Client: The target is a bacterial plasmid pRiA4b Orf3-like domain-containing protein.

Target sequence: MPARTSAASPAIYQLKVTLYDSKPPIWRRIQVPATVTLGQLHRILQVVMGWTDSHLHQFIVGDSYYGIPDPDWAREVKHEQRARLNQVAPQEKAKLIYEYDFGDDWLHDIVVEKIFPPEAGKHYPVCVKGKRACPPEDCGGIWGYASFLEAISDPSHPEHAEMLEWVGGAFDPEAFDVEEVNRQLALLR

Starting binder: MRRLSKAEFYRIRATLTFREFASLMPEFARPLRRFYLRHMPSGRGTFEEFERFLKKLMLARNGSFKLTRKQKRTLARFRRYYRLYLAELALQ

In silico complex, binder last:
């Protein structure tokens, strides 16, 4: 939450977050204060997607990169804690890319769907809707996920038992529990 | 903001992928970072030199050169971006 919330609450951004190249689409619709920093947005995205924050990340907005600058790696990266959503994406239809895990390369297309005043009695951030489960952490990106799904869906597949054990016994690619996500988002408030 | 040349783009991608790889091997992160920054952003180091360095580190500490599946995939992506970077440098 921004520390300088005024007596008038900030506008709300509705964002559609889609895991790039997912088929069928894996997506979330969320509503967040316009003034969240990109660092706060990162934490929100981890919760709503279902990632475990075990890897490096960045945001890409146009030609600009945002993340945690590290002078040892000497790249021009703007600090995500100093960039607010309404500064980098000031209007509806604005787009951001959120990249998580530079080895598996999970790209998330983020589109600003609408900007509106907060609704009385409603708490933000909130997930409004979503479809399909997050791919398992470390499954190898979109192509690794496709291979993982093939393995667990076919009992005769050579890796069937191994992949099921790896993921914890069962995995439902269609599962999404918006109420559980919102319980977890409340912990970020 | 200026547009990135192809060489700059691939160098950035190689660096990001290498950072991810190093994060998967925290016991080696410091020597891996030092080797990378000294030899590879300039394009003077080869992937084969890095691989020999990595094997030496791992043999000395772990007694073997065994990478997890995740480490192998991440290393392979680093190799690919770094080779693309070197190819672009060769065109200059």
């Amino acid at each position: 939450m921004p520390a300088r919330t005024s007596a008038a609450s900030p506008a709300i951004y509705q964002l559609k977050v889609t895991l790039y190249d997912s088929k069928p689409p894996i997506w979330r619709r969320i509503q967040v204060p316009a003034t969240v920093t990109l660092g706060q947005l990162h934490r929100i995205l981890q919760v709503v997607m279902g990632w475990t924050d075990s890897h490096l990340h960045q945001f890409i907005v146009g030609d600009s990169y945002y993340g945690i600058p590290d002078p040892d790696w000497a790249r021009e990266v703007k600090h995500e804690q100093r960039a607010r959503l309404n500064q980098v994406a000031p209007q509806e239809k604005a787009k951001l890319i959120y990249e998580y895990d530079f080895g598996d390369d999970w790209l998330h297309d983020i589109v600003v769907e609408k900007i509106f005043p907060p609704e009385a009695g409603k708490h933000y951030p909130v997930c409004v809707k979503g479809k399909r489960a997050c791919p398992p952490e470390d499954c190898g990106g979109i192509w690794g996920y496709a291979s993982f799904l093939e393995a667990i869906s076919d009992p005769s597949h050579p890796e069937h038992a191994e992949m099921l054990e790896w993921v914890g016994g069962a995995f439902d690619p269609e599962a999404f529990d918006v109420e559980e996500v919102n319980r977890q988002l409340a912990l970020l408030r | 903001m200026r547009r990135l040349s192809k060489a700059e783009f691939y160098r950035i991608r190689a660096t990001l992928t290498f950072r991810e790889f190093a994060s998967l091997m925290p016991e080696f992160a410091r020597p891996l970072r030092r080797f990378y920054l000294r030899h590879m952003p300039s394009g003077r180091g080869t992937f084969e030199e890095f691989e020999r360095f990595l094997k030496k580190l791992m043999l000395a500490r772990n007694g073997s050169f065994k990478l997890t599946r995740k480490q192998k995939r991440t290393l392979a992506r680093f190799r690919r971006y770094y080779r693309l970077y070197l190819a672009e440098l060769a065109l200059q």

Consultant: All structures and outcomes here are computed, by assessing a predicted binding interface, and none is measured.

Client: What do the binder mutations p.Arg13Asp and p.Arg73Glu do in the first round?

Consultant: Predicted affinity decreases sharply. Binder Arg13 loses its salt bridges to target Glu99 and Asp105, while position 73 trades a bridge to target Asp104 for a like charge beside it. This acidic surface probably repels the new carboxylates. The starting binder remains the parent sequence, on which each round builds.

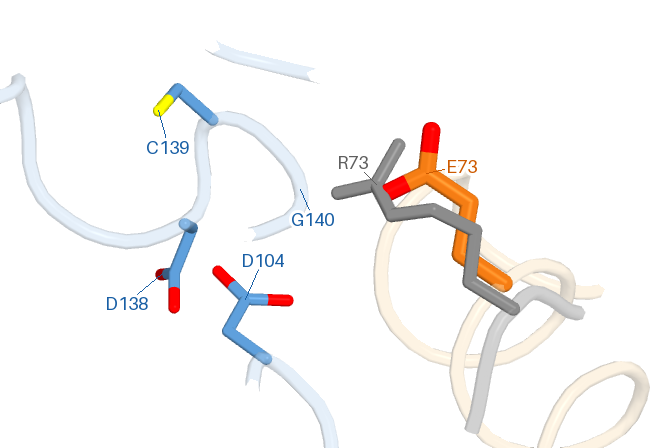
Mutation p.Arg73Glu near target Asp104 and Asp138, with the old side chain gray, the new one orange and target residues blue. Throughout, dashed lines are the polar contacts of just the one model drawn; the text follows the consensus of the predictions, so the two can differ.

Client: What about p.Met1Phe, p.Leu16Ile and p.Arg73Gln?

Consultant: They bring a predicted loss and are dropped. Binder Ile16 adds contact with target Arg75, and position 1 stays peripheral. Neutral Gln73, however, gives up the binder's links to target Asp104 and the Asp138 backbone, which may be the main cost.

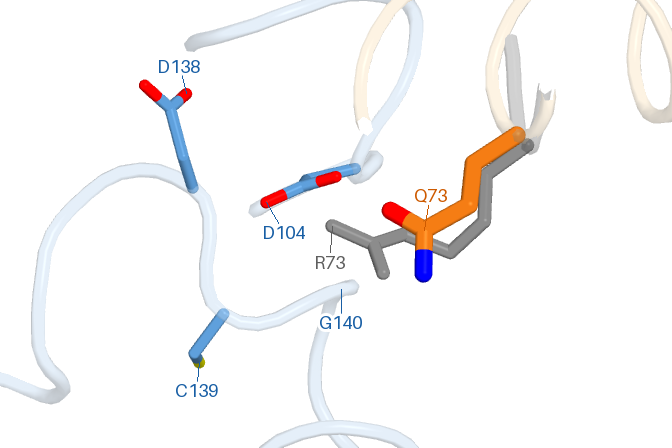
Mutation p.Arg73Gln beside target Asp104, Asp138 and Gly140.

Client: And p.Leu16Met, p.Leu37Asn and p.Arg69Phe?

Consultant: Predicted affinity decreases, so the parent sequence stays. Binder Met16 reaches target Gln58 and Arg75, but binder Asn37 exchanges packing against target Asp72 and Trp73 for a backbone hydrogen bond. Position 69 loses its salt bridges to target Glu159 and Glu162. The new contacts apparently fail to compensate.

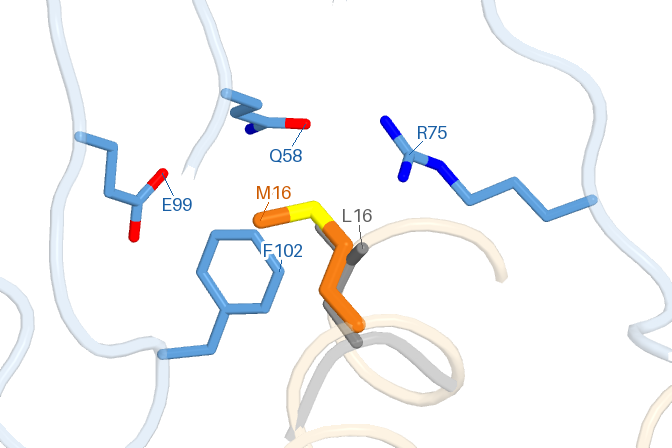
Mutation p.Leu16Met among target Gln58, Arg75 and Phe102.

Client: How do p.Arg33Trp and p.Lys70Arg fare?

Consultant: A large predicted loss rules them out. Binder Trp33 still lies against target Asp72 and Trp73 but cannot form a salt bridge. Binder Arg70 keeps the bridges to target Asp101, Asp104 and Asp138, yet packing is lost there and at binder Leu37 and Thr74. Both charge and fit may matter.

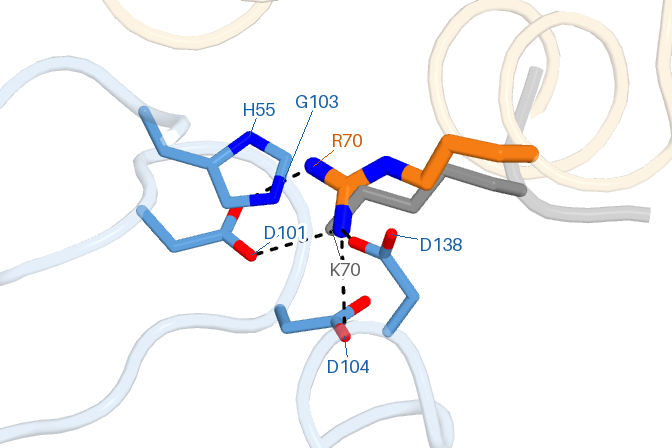
Mutation p.Lys70Arg with target Asp101, Asp104 and Asp138.

Client: What follows from p.Leu16Lys with p.Glu20Asp?

Consultant: Predicted affinity decreases steeply, and neither is kept. No reliable binding pose emerges. In the parent sequence, Leu16 rests on target Phe102, while Glu20 hydrogen-bonds to target His55 and the Leu56 and Phe102 backbones. Lysine may suit that nonpolar contact poorly, and aspartate may be too short for those bonds.

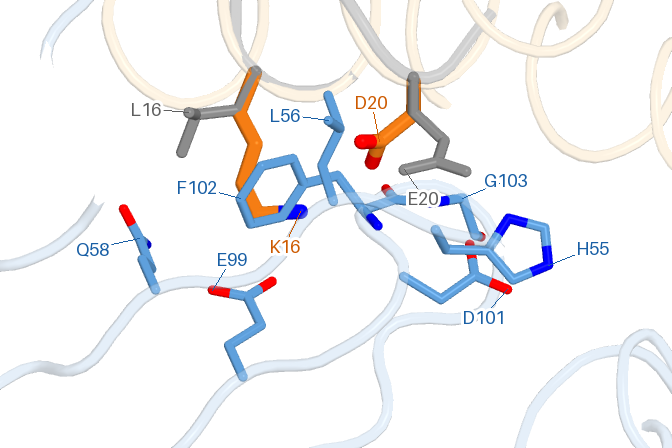
Mutations p.Glu20Asp and p.Leu16Lys, overlaid on the parent's pose, near target His55, Leu56 and Phe102.

Client: The next round combines p.Arg3Val, p.Arg19Asn and p.Arg73Glu.

Consultant: It is discarded with a large predicted loss. The binder's placement is uncertain, so only the old contacts offer clues. Binder Arg3 has no stable partner, Arg19 lies against target Leu56 and Trp73, and Arg73 pairs with target Asp104. Reversing that last charge is again a plausible cause.

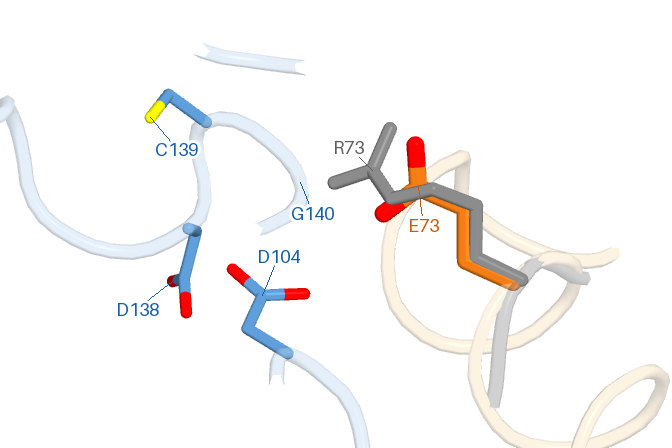
Mutation p.Arg73Glu, overlaid on the parent's pose, near target Asp104 and Asp138.

Client: What happens with p.Thr17Tyr and p.Glu20Lys?

Consultant: Predicted affinity decreases greatly, leaving the parent sequence in place. The model cannot settle on a pose. Binder Thr17 only grazes target Phe102, whereas Glu20 makes hydrogen bonds that lysine, unable to accept them, probably cannot reproduce. The bulky tyrosine could also contribute.

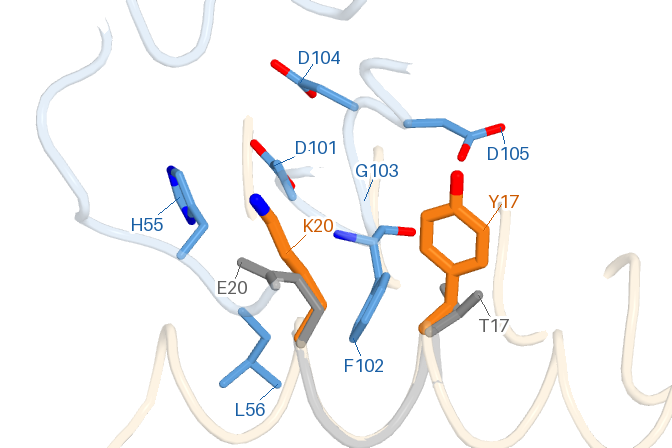
Mutations p.Glu20Lys and p.Thr17Tyr, overlaid on the parent's pose, by target His55, Asp101 and Phe102.

Client: And p.Ile12Leu, p.Arg13Leu and p.Arg73Asn together?

Consultant: The predicted loss is large, and none carries forward. There is no trustworthy pose to inspect. The change at binder position 12, on the fringe of target Arg75, is conservative, so I suspect the removal of the arginines that pair with target Glu99, Asp105 and Asp104.

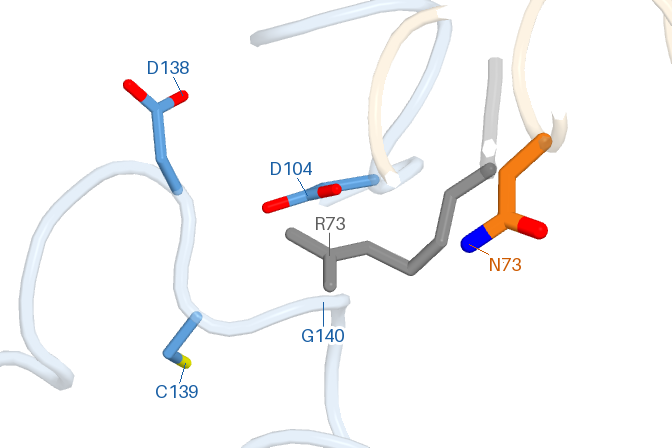
Mutation p.Arg73Asn near target Asp104, Asp138 and Gly140.

Client: How about p.Arg11Val and p.Glu20Ala?

Consultant: Predicted affinity decreases, and the pair is set aside. Binder position 11 has no lasting contact either way. Binder Ala20 still touches target Phe102 but lacks glutamate's hydrogen bonds, which seem worth more than relief from the like charge of target Asp101.

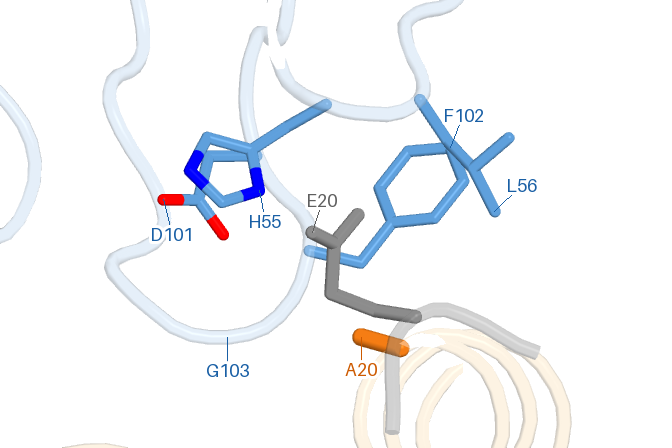
Mutation p.Glu20Ala beside target His55, Asp101 and Phe102.

Client: What do p.Leu24Phe and p.Arg69Lys give?

Consultant: A large predicted loss, so the parent sequence stands. Binder Phe24 makes fuller contact with target His55, while the shorter Lys69 loses the salt bridges to target Glu159 and Glu162. These contacts do not clearly explain so large a drop.

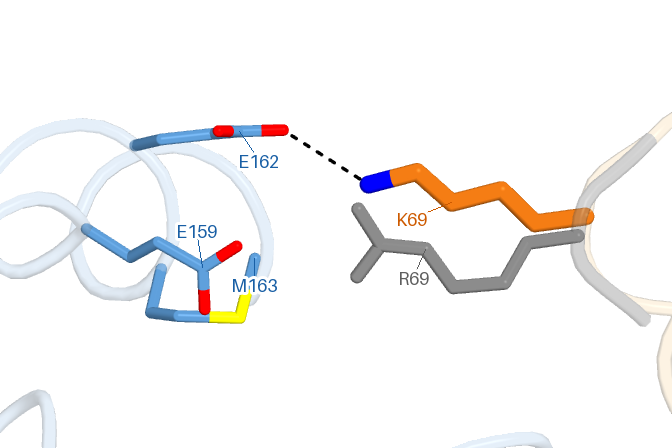
Mutation p.Arg69Lys with target Glu159, Glu162 and Met163.

Client: And p.Glu20Ser with p.Arg73His?

Consultant: Predicted affinity decreases, and both are dropped. Each new side chain hydrogen-bonds to the backbone of target Gly103. That appears a poor exchange for binder Glu20's bonds around target His55 and binder Arg73's salt bridge to target Asp104.

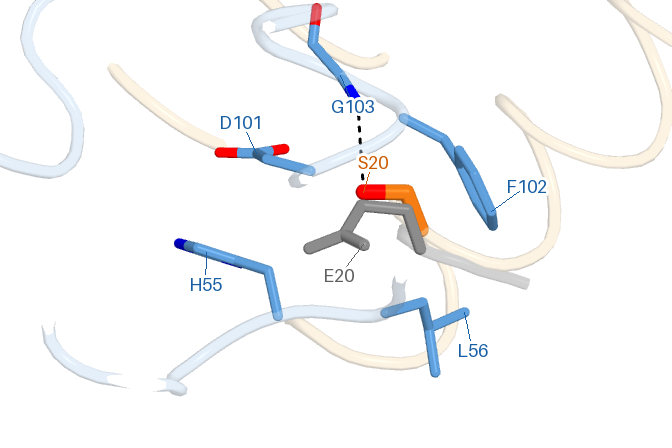
Mutation p.Glu20Ser near target His55, Phe102 and Gly103.

Client: What comes of p.Leu16Phe, p.Arg33Asn and p.Arg77Lys?

Consultant: They are rejected with a heavy predicted loss. The complex is too uncertain to read. In the parent sequence, Leu16 meets target Phe102, Arg33 pairs with target Asp72, and Arg77 engages target Asp105 and the Gly103 backbone. Lysine keeps the charge but perhaps not that geometry, though any of these mutations could be responsible.

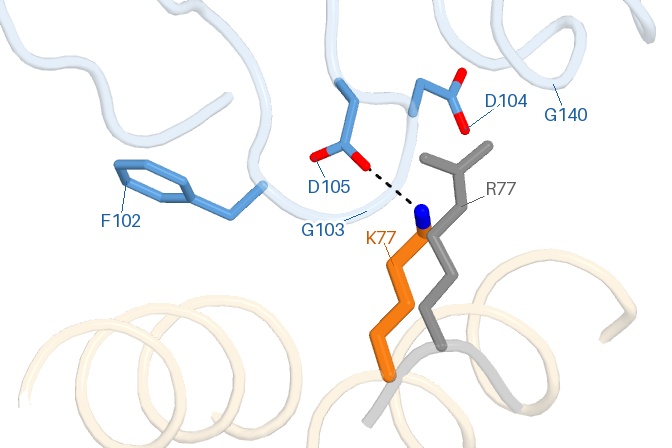
Mutation p.Arg77Lys beside target Gly103 and Asp105.

Client: Take p.Glu20Arg, p.Leu37Tyr and p.Arg73Met next.

Consultant: Predicted affinity decreases sharply, and the parent sequence is retained. No dependable pose is found. Losing binder Glu20's hydrogen-bond acceptors and Arg73's charge probably hurts. The effect of tyrosine, where binder Leu37 meets target Asp72 and Trp73, cannot be separated out.

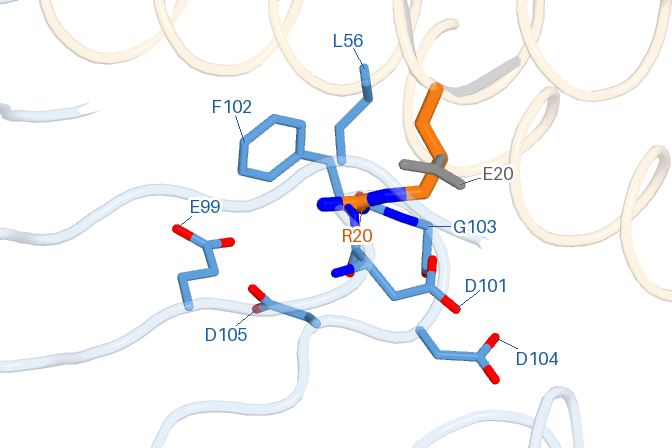
Mutation p.Glu20Arg, overlaid on the parent's pose, near target Leu56, Asp101 and Phe102.

Client: What about p.Arg11Lys, p.Ile12Asp and p.Arg19Leu?

Consultant: Predicted affinity increases, and this becomes the parent sequence. Binder Asp12 forms a salt bridge with target Arg75, which isoleucine only brushes. Binder Leu19 keeps contact with target Trp73 while losing target Leu56, and binder Lys11 has no steady partner. The new charge pair and a nonpolar neighbor for the tryptophan are plausible reasons, but neither is tested alone.

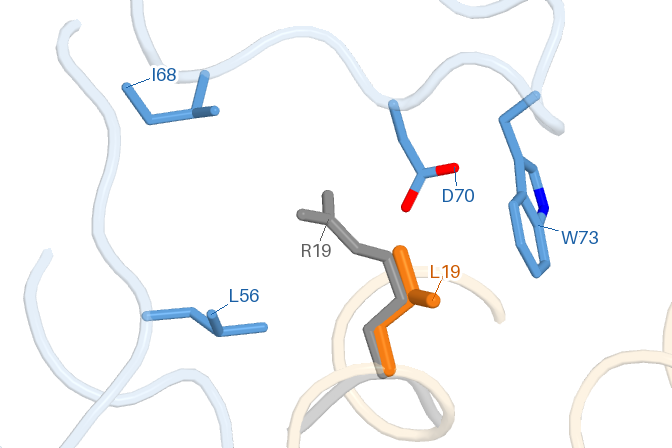
Mutation p.Arg19Leu with target Leu56 and Trp73.

Client: On that background, what do p.Arg2Lys, p.Leu16Ile and p.Arg69Lys do?

Consultant: They cause a large predicted loss and are not adopted. The binder cannot be placed with confidence. In the new parent sequence, Arg2 and Arg69 only skim the target, while Leu16 sits against target Arg75 and Phe102. Isoleucine's different branching might disturb that fit.

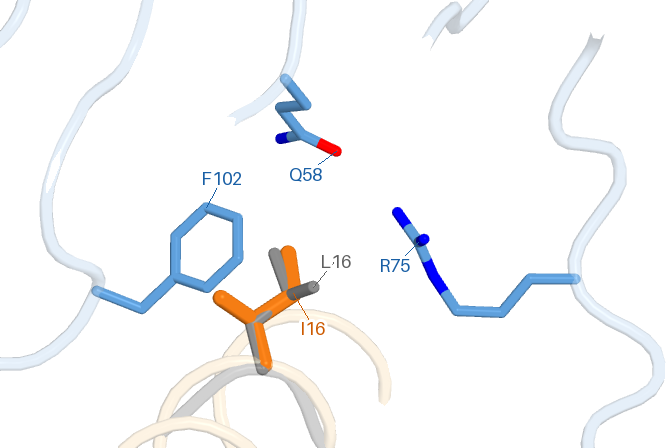
Mutation p.Leu16Ile, overlaid on the parent's pose, among target Gln58, Arg75 and Phe102.

Client: And p.Leu16Phe with p.Lys70His?

Consultant: Predicted affinity decreases greatly, so neither stays. The pose is again unresolved. Histidine, mostly neutral, is unlikely to replace binder Lys70's salt bridges to target Asp101, Asp104 and Asp138, and phenylalanine may crowd the space by target Phe102.

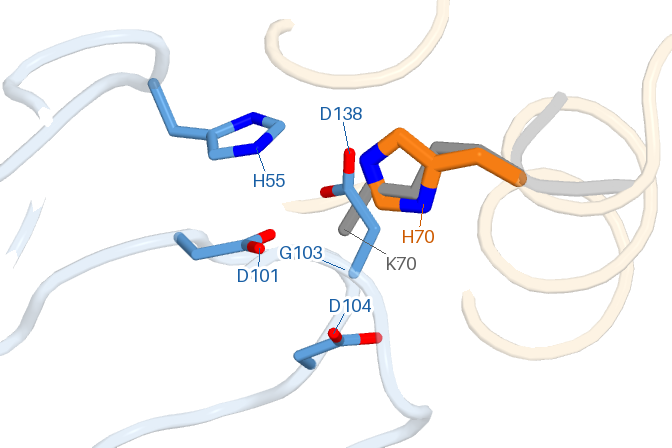
Mutation p.Lys70His near target Asp101, Asp104 and Asp138.

Client: How do p.Thr17Val and p.Leu37Arg fare?

Consultant: They yield a predicted gain and join the parent sequence. Binder Arg37 replaces packing against target Asp72 and Trp73 with a salt bridge to that aspartate, while binder Val17 remains marginal to target Phe102. Elsewhere, binder Thr15 reaches target Ala74, and binder Arg77 trades its hydrogen bond to target Gly103 for packing against target Asp105. The added charge pair may explain the gain, though valine could contribute.

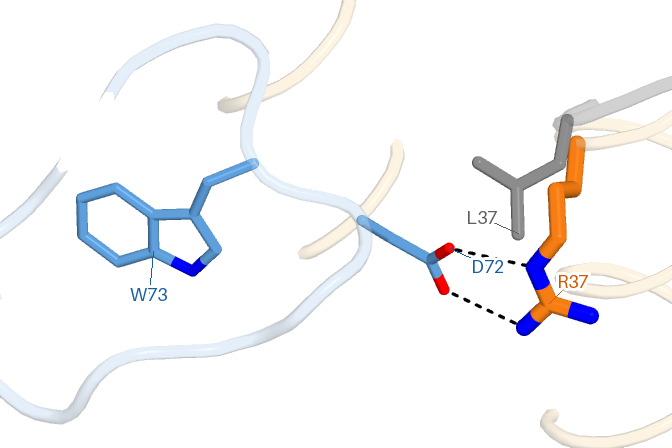
Mutation p.Leu37Arg beside target Asp72 and Trp73.

Client: Which design comes out best overall?

Consultant: That one, carrying p.Arg11Lys, p.Ile12Asp, p.Thr17Val, p.Arg19Leu and p.Leu37Arg. Its predicted affinity exceeds the starting binder's, and its interface is confidently modelled.

Final binder: MRRLSKAEFYKDRATLVFLEFASLMPEFARPLRRFYRRHMPSGRGTFEEFERFLKKLMLARNGSFKLTRKQKRTLARFRRYYRLYLAELALQ

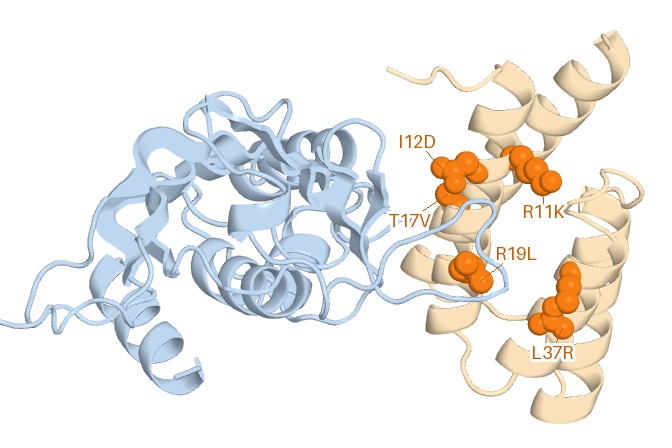
The final complex, with the target pale blue, the binder pale orange and side chains that differ from the start as orange spheres.

Client: So what does this target want from a binder?

Consultant: The predictions favor positive side chains facing its acidic residues. Binder Arg13 pairs with target Glu99 and Asp105, and Arg33 and Arg37 on the binder's second helix pair with target Asp72. On the fourth helix, binder Lys70, Arg73 and Arg77 engage the target loops carrying Asp101, Asp104, Asp105 and Asp138.

The binder's first helix also supplies acids: Asp12 for target Arg75, and Glu20 for target His55 and nearby backbone. Its Leu16 and Leu19 cover the target's aromatic Phe102 and Trp73.

The predictions disfavor neutralizing or reversing binder Arg13 or Arg73, and replacing Glu20 or Leu16. Even exchanges between lysine and arginine at binder positions 69, 70 and 77 accompany large predicted losses. Every round combines mutations, so these preferences are inferred, but they suggest matching side-chain shape as well as charge.